Substitutions in a minibinder against a Verrucomicrobiales glutathione S-transferase

The site on this glutathione S-transferase from Verrucomicrobiales posed a problem of mixed chemistry. Its largely helical surface carried several arginines close beside nonpolar isoleucine, valine, proline and methionine side chains. A binder had to cover the nonpolar patches without leaving the neighboring charges cut off from both water and a polar partner.

Target sequence, possibly one domain of the protein: MSTRTSLTLYDLPHSPYCLPIKRLLQAYEVPLEIVDVPNWDRRAVIEASGGAYYQVPMLVHDGKVICESTAESNDVARYVDKTFAGETLFPENLAGLHDILIAYLDDEVEGSTFRCTDVFYVPSIEDPVGRVMTLRHKERKFGRGCIDQWRASLADLRAGATKHFARFNAMLQHKTFLLGERPVYADFLLYGILTNYTWKGWNELPKEMSALTSWLECMRSWRA

Starting minibinder, 64 residues: MSKDYENMTLAEALEDIAEDYIEFIIENTRNKELRIAAFDLASALLRLALETDDDEKRRVRYDA

Predicted complex (target, then binder):
């Protein structure tokens, strides 16, 4: 078959950080092979990176490994922008504002939503080894019993996340995308966060947030 | 890494060992073979923890 170019994404399907990359590549109609990486088993990433990386997302493009140099580098998204999106996703004239928005999304918005999804995600893991390893990894980071604690306070956690959603709903009442008439990377990052939040119906966006809901539907099918 | 094993079942201790081992290897080397082996060994420890948990529940029933 064709051997001119190959692009592989090492992917955790519900990850709010993999979803933006996958959606971008789809929106630009980039042919893509996906390797599903279990959250508890990073051997495929370790193998493909020669040991240098173990996290997702990771791209391999014609043998070149593309991964984050720091936790917040956005090297993968910037590579996709330069290679496939004509440098439209990180506009220089908005860079300062866009960087602030990305940081808010990563720190505050995703920081409030992941607890609302993990209470459903962890029990959904069918492999008992994988389920326990994922649980203990979360507990190492957030404290023993954290999943049970988050489940018990789920209504409050959802209310906290909803305060962030309201801000985006207000922004989107007068704009097609977050920073204007064309999507930037922050649009894809928010898409990933909200697709993770609503994964398999685990959580719902408030029904009155019609601008945000319409924007999310647009992002699901947006094409360059 | 002194853990208070008096407050853990044997299965819980094995689970903690597996997670600690993964994190230790990831934090201390980028050697491909060692990183892959760490996940292989951790998987084996977790399977052992699952079997041990089953055995401990049967022993507790018999002793109660």
């Amino acid at each position: 078959m064709s051997t001119r170019t190959s692009l592989t994404l090492y992917d955790l399907p519900h990850s709010p950080y993999c979803l933006p990359i996958k959606r971008l590549l789809q929106a630009y109609e980039v042919p893509l092979e996906i390797v599903d990486v279990p959250n508890w088993d990073r051997r495929a990433v370790i193998e493909a990176s020669g040991g240098a990386y173990y996290q997702v997302p990771m791209l391999v493009h014609d043998g070149k490994v593309i991964c984050e140099s720091t936790a917040e580098s956005n090297d993968v998204a910037r590579y996709v922008d330069k290679t496939f999106a004509g440098e439209t996703l990180f506009p220089e004239n908005l860079a300062g504002l866009h960087d602030i928005l990305i940081a808010y999304l990563d720190d505050e918005v995703e920081g409030s939503t992941f607890r609302c999804t993990d209470v459903f995600y962890v029990p959904s893991i069918e492999d008992p080894v994988g389920r326990v390893m994922t649980l203990r990894h979360k507990e190492r980071k957030f404290g023993r019993g954290c999943i049970d604690q988050w489940r018990a306070s789920l209504a409050d956690l959802r209310a906290g996340a909803t305060k962030h959603f309201a801000r985006f709903n207000a922004m989107l009442q007068h704009k097609t995308f977050l920073l204007g008439e064309r999507p930037v990377y922050a649009d894809f990052l928010l898409y990933g966060i909200l697709t993770n939040y609503t994964w398999k119906g685990w959580n719902e966006l408030p029904k009155e947030m019609s601008a945000l809901t319409s924007w999310l539907e647009c992002m699901r099918s947006w094409r360059a | 890494m002194s853990k208070d094993y008096e407050n853990m079942t044997l299965a819980e201790a094995l689970e903690d060992i597996a997670e600690d081992y993964i994190e230790f290897i990831i934090e201390n080397t980028r050697n491909k073979e060692l990183r892959i082996a760490a996940f292989d060994l951790a998987s084996a420890l977790l399977r052992l923890a699952l079997e041990t948990d089953d055995d401990e529940k049967r022993r507790v029933r018999y002793d109660a």

All structures, and all verdicts on binding, came from computation rather than measurement. Each candidate was made from and compared with the best design so far, called the parent sequence.

The first candidate was p.Glu19Phe + p.Ile26Leu + p.Phe39Tyr. In binder helix 1, Glu19 lay against target Arg136, His137 and Arg140, hydrogen bonding to the histidine, and Ile26 touched target Tyr54. In helix 2, Phe39 rested on target Asp41, Arg42, Arg43 and Ile46. The prediction flagged the set as possibly making no difference to affinity. Leu26 kept its predecessor's contact, while Phe19 and Tyr39 both added target Met133. Extra packing may have offset the lost hydrogen bond.

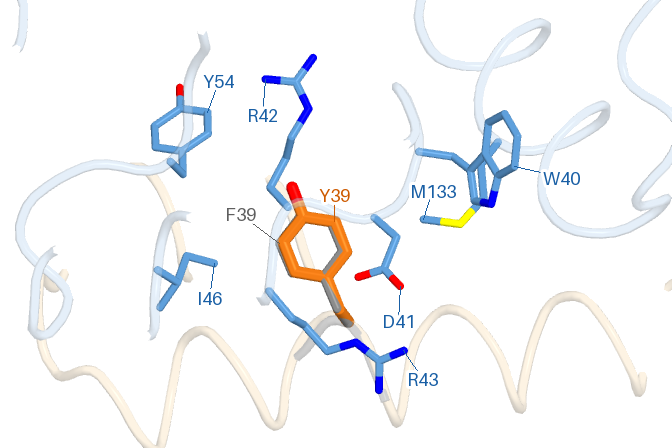
Binder p.Phe39Tyr (old side chain gray, new one orange) among target residues in blue, including Arg42, Arg43, Ile46 and Met133. Dashes in these pictures mark polar contacts in a single prediction; the text counts only contacts that most of the models share.

Next came p.Asp16Gln + p.Ile36Tyr + p.Ala42Asp. Asp16 in helix 1 formed a salt bridge with target Arg144. In helix 2, Ile36 sat against target Arg43, Ile46 and Glu47, and Ala42 grazed target Met133. In the model, the combination appeared highly detrimental to binding. No reliable bound arrangement emerged. Crowding by the tyrosine or a carboxylate beside methionine could have been responsible, but neither was tested alone.

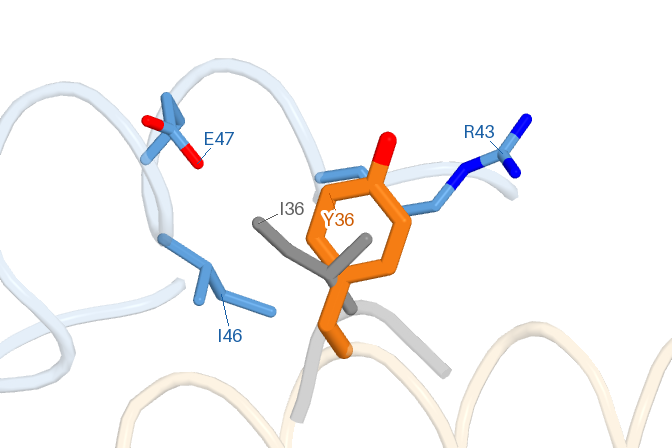
Binder p.Ile36Tyr with target Arg43, Ile46 and Glu47.

The set p.Glu19Leu + p.Ala42Trp + p.Leu46Gly revisited Glu19 and Ala42 and replaced a helix 2 leucine that covered target Val129 and Met133. For this variant, binding was expected to be far weaker than the parent sequence's. Its position on the target was uncertain. Glycine removes nonpolar surface and tends to destabilize helices, and tryptophan may not have fitted in an alanine's space.

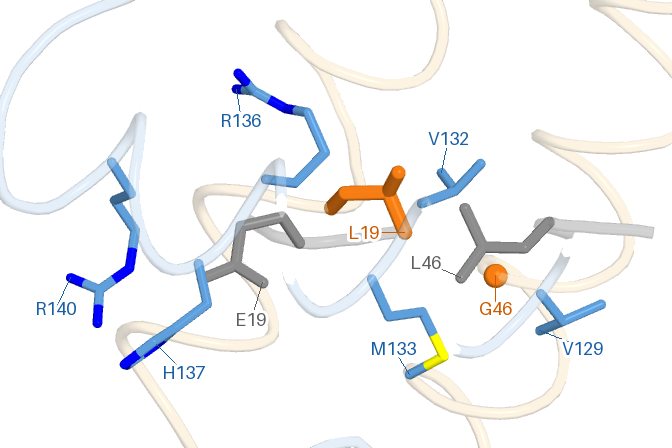
Binder p.Glu19Leu + p.Leu46Gly near target Val129, Met133, Arg136, His137 and Arg140.

In p.Asp16Gln + p.Lys32Asn + p.Phe39Lys, the newly varied residue was Lys32 of helix 2, which paired with target Glu47 and lay over target Gly50 and Gly51. This variant was predicted to be a much weaker binder than the parent sequence. It could not be placed dependably. It lacked two salt-bridging side chains and put a positive charge where a ring had faced target arginines, all plausible costs.

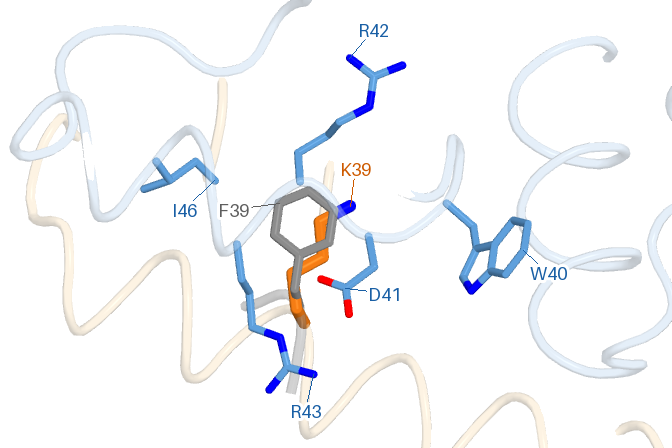
Binder p.Phe39Lys with target Trp40, Asp41, Arg42, Arg43 and Ile46.

On its own, p.Lys32Asn replaced only the partner of target Glu47. It was computed to be strongly unfavorable for binding. Again no trustworthy complex formed, so this substitution was enough for a large loss. Asparagine, short and neutral, probably could reproduce neither the ion pair nor the reach across the target's glycine loop.

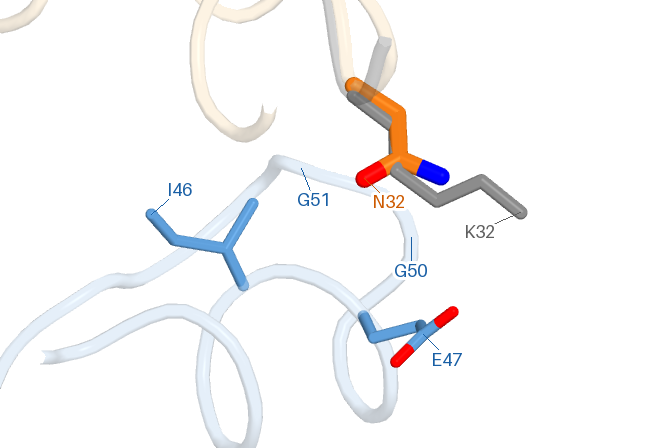
Binder p.Lys32Asn beside target Ile46, Glu47, Gly50 and Gly51.

The candidate p.Glu23Ser + p.Arg30Asn + p.Phe39Ala shortened three side chains. Besides Phe39, these were Glu23 in helix 1, which leaned on target Arg140, and the loop residue Arg30, which hydrogen bonded to the backbone of target Ala52. Relative to the parent sequence, it was predicted to bind far worse. No binding mode was resolved. Removing the ring likely sacrificed much packing, although its share could not be separated.

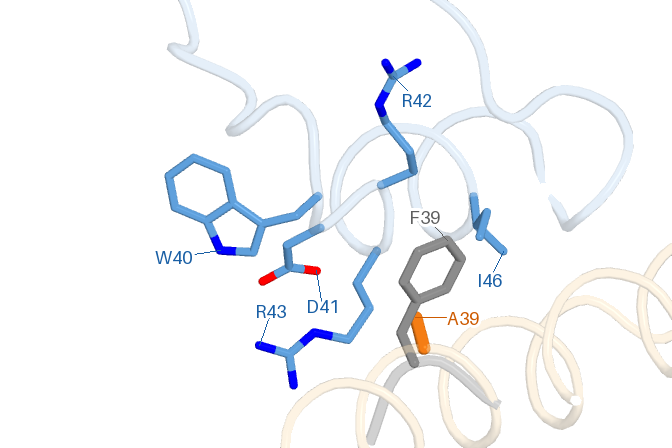
Binder p.Phe39Ala, laid onto the earlier design's pose, with target Trp40, Asp41, Arg42, Arg43 and Ile46.

Taken singly, p.Phe39Tyr added a hydroxyl to the ring lying on target Asp41, Arg42, Arg43 and Ile46. It was flagged as leaving predicted affinity about the same. Tyrosine held those contacts and also reached target Met133, suggesting that the shared aromatic ring did the useful work.

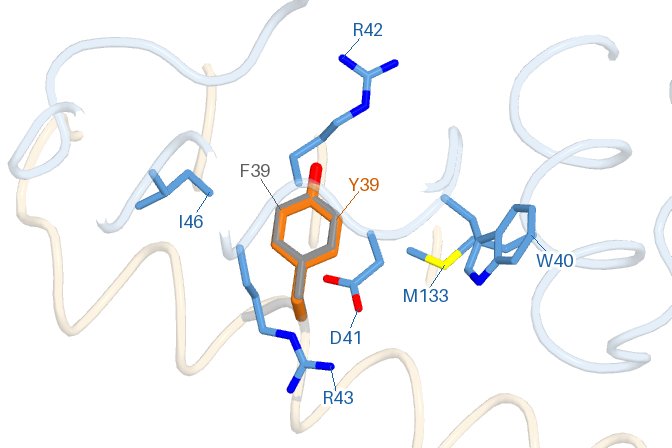
Binder p.Phe39Tyr with target Asp41, Arg42, Arg43, Ile46 and Met133.

The substitution p.Leu46Phe enlarged the helix 2 residue covering target Val129 and Met133. It appeared beneficial to modelled binding and entered the parent sequence. Phe46 contacted target Val132, Met133 and Arg136, where a broad ring may have suited both the nonpolar side chains and the arginine's flank. Elsewhere, binder Asp16 switched its salt bridge from target Arg144 to Arg140, which binder Glu23 also bridged, while helix 1 lost some packing on target Val132 and Met133.

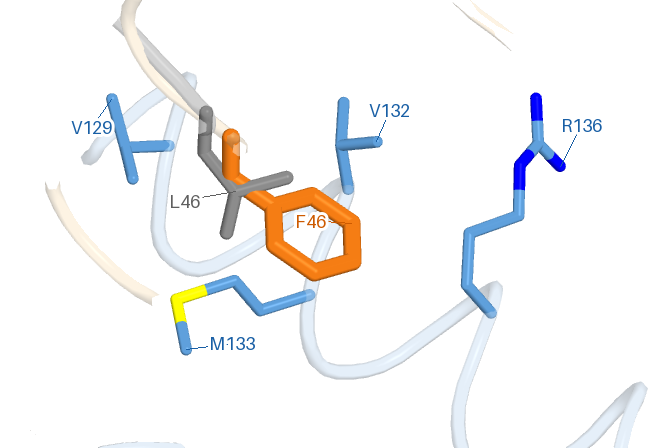
Binder p.Leu46Phe with target Val129, Val132, Met133 and Arg136.

Then p.Glu12Asp + p.Arg35Val + p.Phe46Val altered that ring and two other residues. Glu12 in helix 1 brushed target Arg144, and Arg35 in helix 2 lay on target Ile46 and hydrogen bonded to the backbone of target Gly51. Binding was expected to be much weaker than the parent sequence's. Asp12 gained a salt bridge to target Arg136, but Val46 did not reach that arginine and Val35 lost the hydrogen bond. The valines, short and poor at forming helices, may have cost more than the bridge returned.

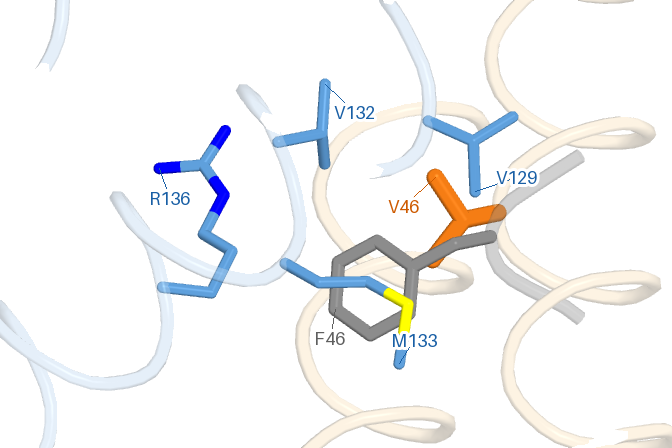
Binder p.Phe46Val with target Val129, Val132, Met133 and Arg136.

With p.Glu19Val + p.Glu23Ser + p.Arg35Tyr, the residues replaced were the polar partners of target His137, Arg140 and Gly51, respectively. The variant was modelled as a far weaker binder than the parent sequence. All three replacements still touched the target, Tyr35 lying on its Arg42, Arg43 and Ile46, but their hydrogen bonds and salt bridge were gone. Packing apparently did not compensate.

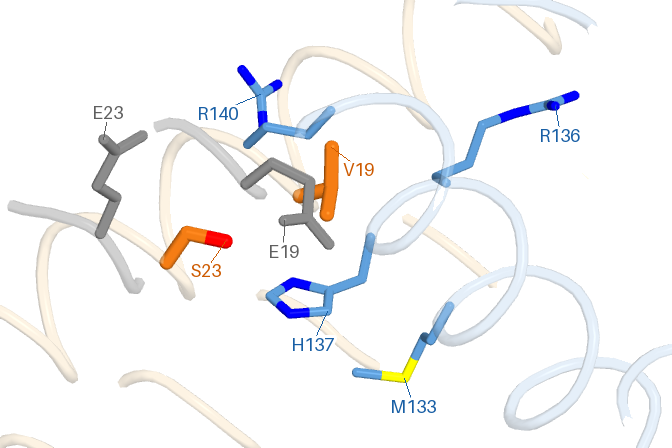
Binder p.Glu19Val + p.Glu23Ser facing target Met133, Arg136, His137 and Arg140.

The next candidate was p.Glu15His + p.Ile26Met + p.Leu50Met. Glu15 in helix 1 formed a salt bridge with target Arg136, Ile26 met target Tyr54, and Leu50 in helix 2 covered target Pro128 and Val129. The set was computed to be unfavorable for binding. Both methionines retained the old contacts, whereas His15 offered Arg136 a hydrogen bond in place of an ion pair. That exchange, or methionine's flexibility, could account for the decline.

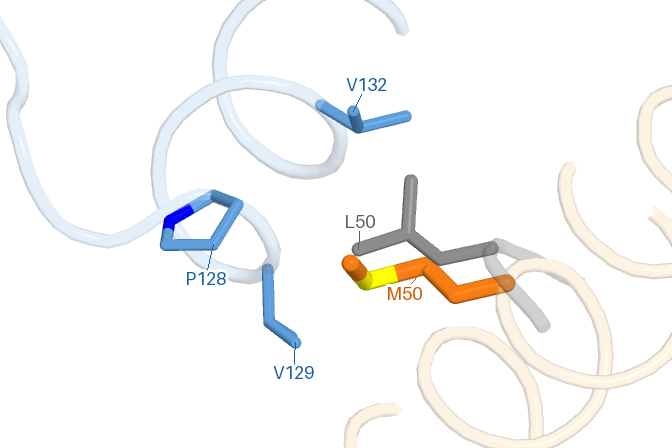
Binder p.Leu50Met beside target Pro128, Val129 and Val132.

In p.Glu19Gln + p.Asp20Pro + p.Arg30Ile, Glu19 and Arg30 changed along with Asp20, a helix 1 residue salt-bridged to target Arg140. Relative to the parent sequence, predicted binding was far worse. Gln19 hydrogen bonded to the backbone of target Arg136, Pro20 scarcely reached Arg140, and Ile30 touched target Ala52 without a hydrogen bond. Proline was a likely contributor, since it removed a charge and disrupts helical backbones.

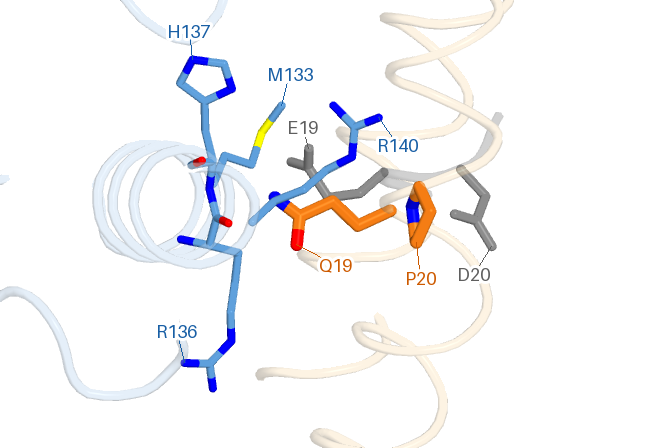
Binder p.Glu19Gln + p.Asp20Pro with target Met133, Arg136, His137 and Arg140.

The substitution p.Glu15Asp took one methylene from the acid paired with target Arg136. The calculation flagged a possible large loss of affinity. Asp15 nevertheless kept both the packing and the salt bridge, though binder Asp16 lost its bridge to target Arg140. Glutamate's reach may have allowed better geometry, but the contacts did not explain so large an effect.

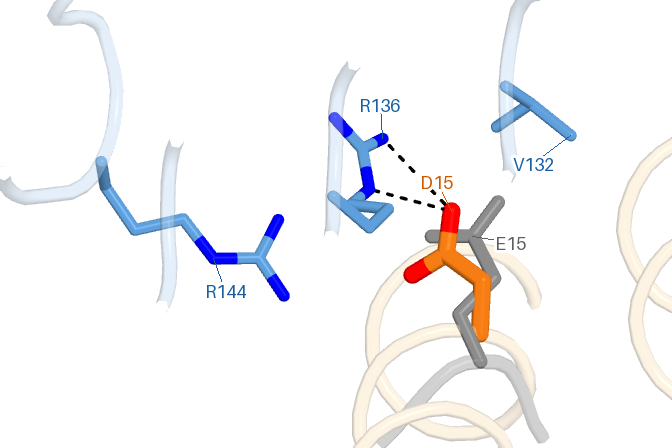
Binder p.Glu15Asp with target Val132, Arg136 and Arg144.

The set p.Glu19Tyr + p.Phe46Met + p.Arg47Tyr replaced the partner of target His137, the ring on target Met133, and a helix 2 arginine resting on target Val129. It appeared severely detrimental to computed binding. Met46 and Tyr47 kept their predecessors' neighbors, and Tyr19 hydrogen bonded to the backbone of target Met133. These contacts gave no clear reason for the loss.

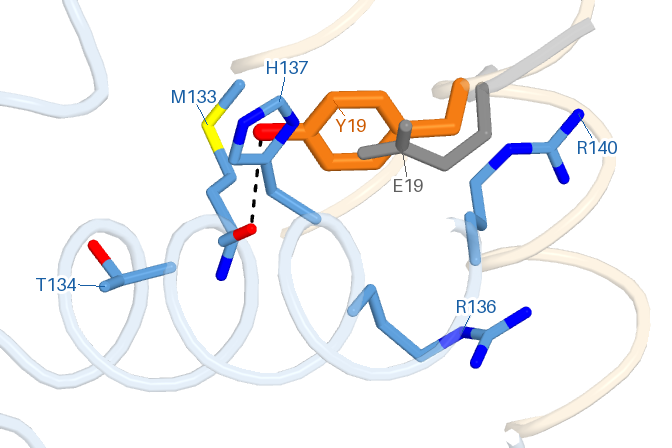
Binder p.Glu19Tyr among target Met133, Thr134, Arg136, His137 and Arg140.

With p.Glu12Gln, a helix 1 residue that only skimmed target Arg144 lost its charge. Binding was expected to be on par with that of the parent sequence, which was retained. Gln12 made no persistent target contact, consistent with a peripheral position.

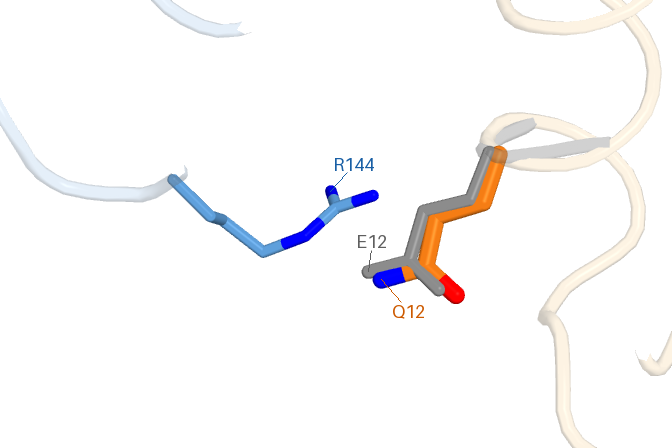
Binder p.Glu12Gln with target Arg144.

The candidate p.Glu19Arg + p.Asp20Gly + p.Phe39Ile changed two acids beside target Arg140 and the ring then lying on target Trp40, Arg42, Arg43 and Ile46. It was predicted to be a much weaker binder than the parent sequence. No credible placement was found. Repulsion between arginines, a loosened helix and the missing ring were all possible causes.

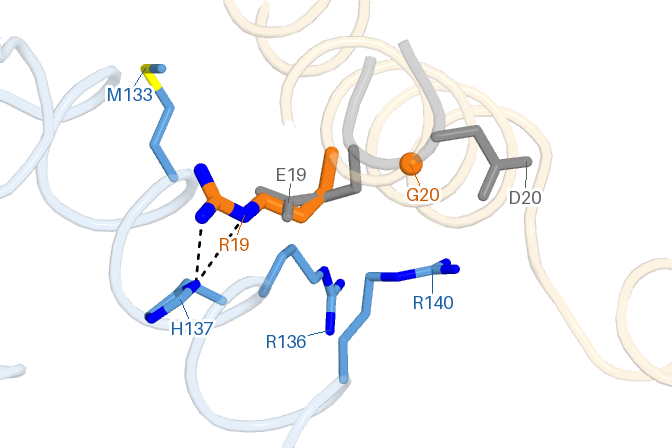
Binder p.Glu19Arg + p.Asp20Gly near target Met133, Arg136, His137 and Arg140.

Next was p.Asp16Asn + p.Arg30Lys + p.Ser43Ile. Asp16 bridged to target Arg140, Arg30 hydrogen bonded to target Ala52, and Ser43 in helix 2 hardly reached target Val129 and Met133. The set was computed to be favorable for binding, and all three substitutions entered the parent sequence. Ile43 packed against target Asp41 and Met133, Lys30 touched Ala52 without the hydrogen bond, and Asn16 only grazed Arg140. Binder Glu19 left target His137 and formed a salt bridge with Arg140. Added nonpolar contact from Ile43 was a plausible source of the gain, but no candidate isolated it.

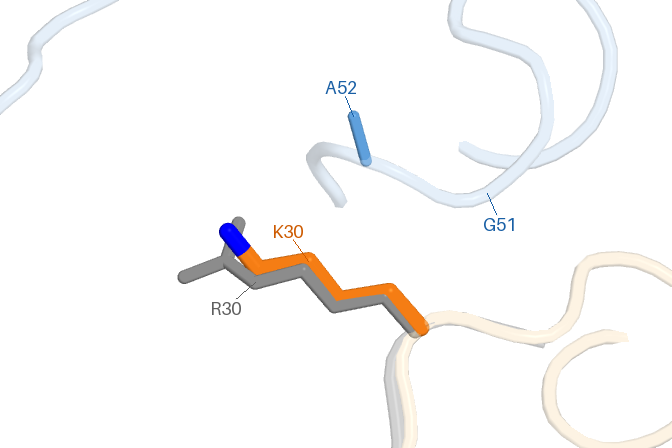
Binder p.Arg30Lys beside target Gly51 and Ala52.

On this background, p.Phe39Tyr modified a ring that contacted target Trp40, Asp41, Arg42, Arg43 and Ile46. Relative to the parent sequence, it was predicted to bind about the same, and Phe39 stayed. Tyrosine touched the same residues, so its hydroxyl again seemed to add little.

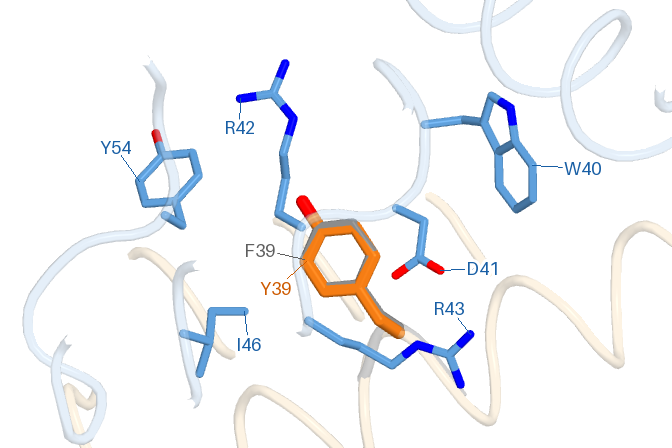
Binder p.Phe39Tyr with target Trp40, Asp41, Arg42, Arg43, Ile46 and Tyr54.

The best design carried p.Asp16Asn + p.Arg30Lys + p.Ser43Ile + p.Leu46Phe. It had a confidently modelled interface and was predicted to bind far better than the starting minibinder.

Final sequence: MSKDYENMTLAEALENIAEDYIEFIIENTKNKELRIAAFDLAIALFRLALETDDDEKRRVRYDA

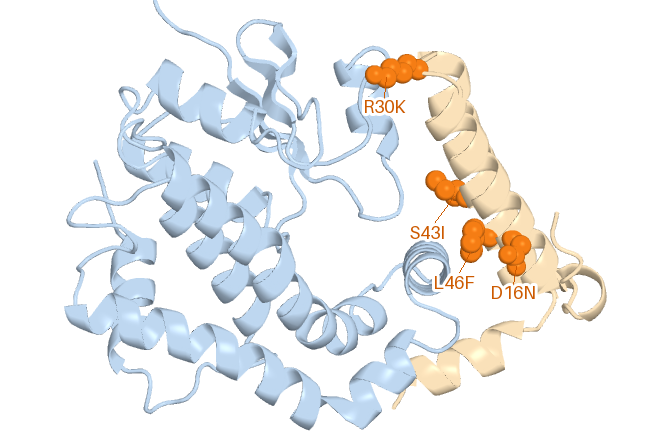
The final complex, with the target pale blue, the binder pale orange and side chains that differ from the start as orange spheres.

The predictions favored a binder that met the target's arginines with acids on helix 1 and covered its nonpolar patches with helix 2. Binder Glu15 paired with target Arg136, and aspartate was a poor replacement despite its charge. Binder Glu19, Asp20 and Glu23 surrounded target Arg140, while positions 12 and 16 could accept neutral amides in at least one setting. On helix 2, the preference was for phenylalanine or tyrosine at 39 and phenylalanine over leucine at 46, accompanied by nonpolar Ile36, Ile43 and Leu50.

A long, positive side chain was favored at binder position 32, opposite target Glu47. Nearby, binder Arg35 held the backbone of target Gly51, and binder Asp40 paired with target Arg43. In helix 3, Arg61 bridged to target Asp148 and Tyr62 lay on target Pro123, Arg131 and Leu135, though neither was varied.

The clearest changes to avoid, by prediction, were shortening binder Glu15 and replacing binder Lys32 with a short neutral residue. Evidence from combined substitutions also argued against glycine or proline in the contact helices, nonaromatic residues at binder positions 39 and 46, and removing several polar partners of the target at once.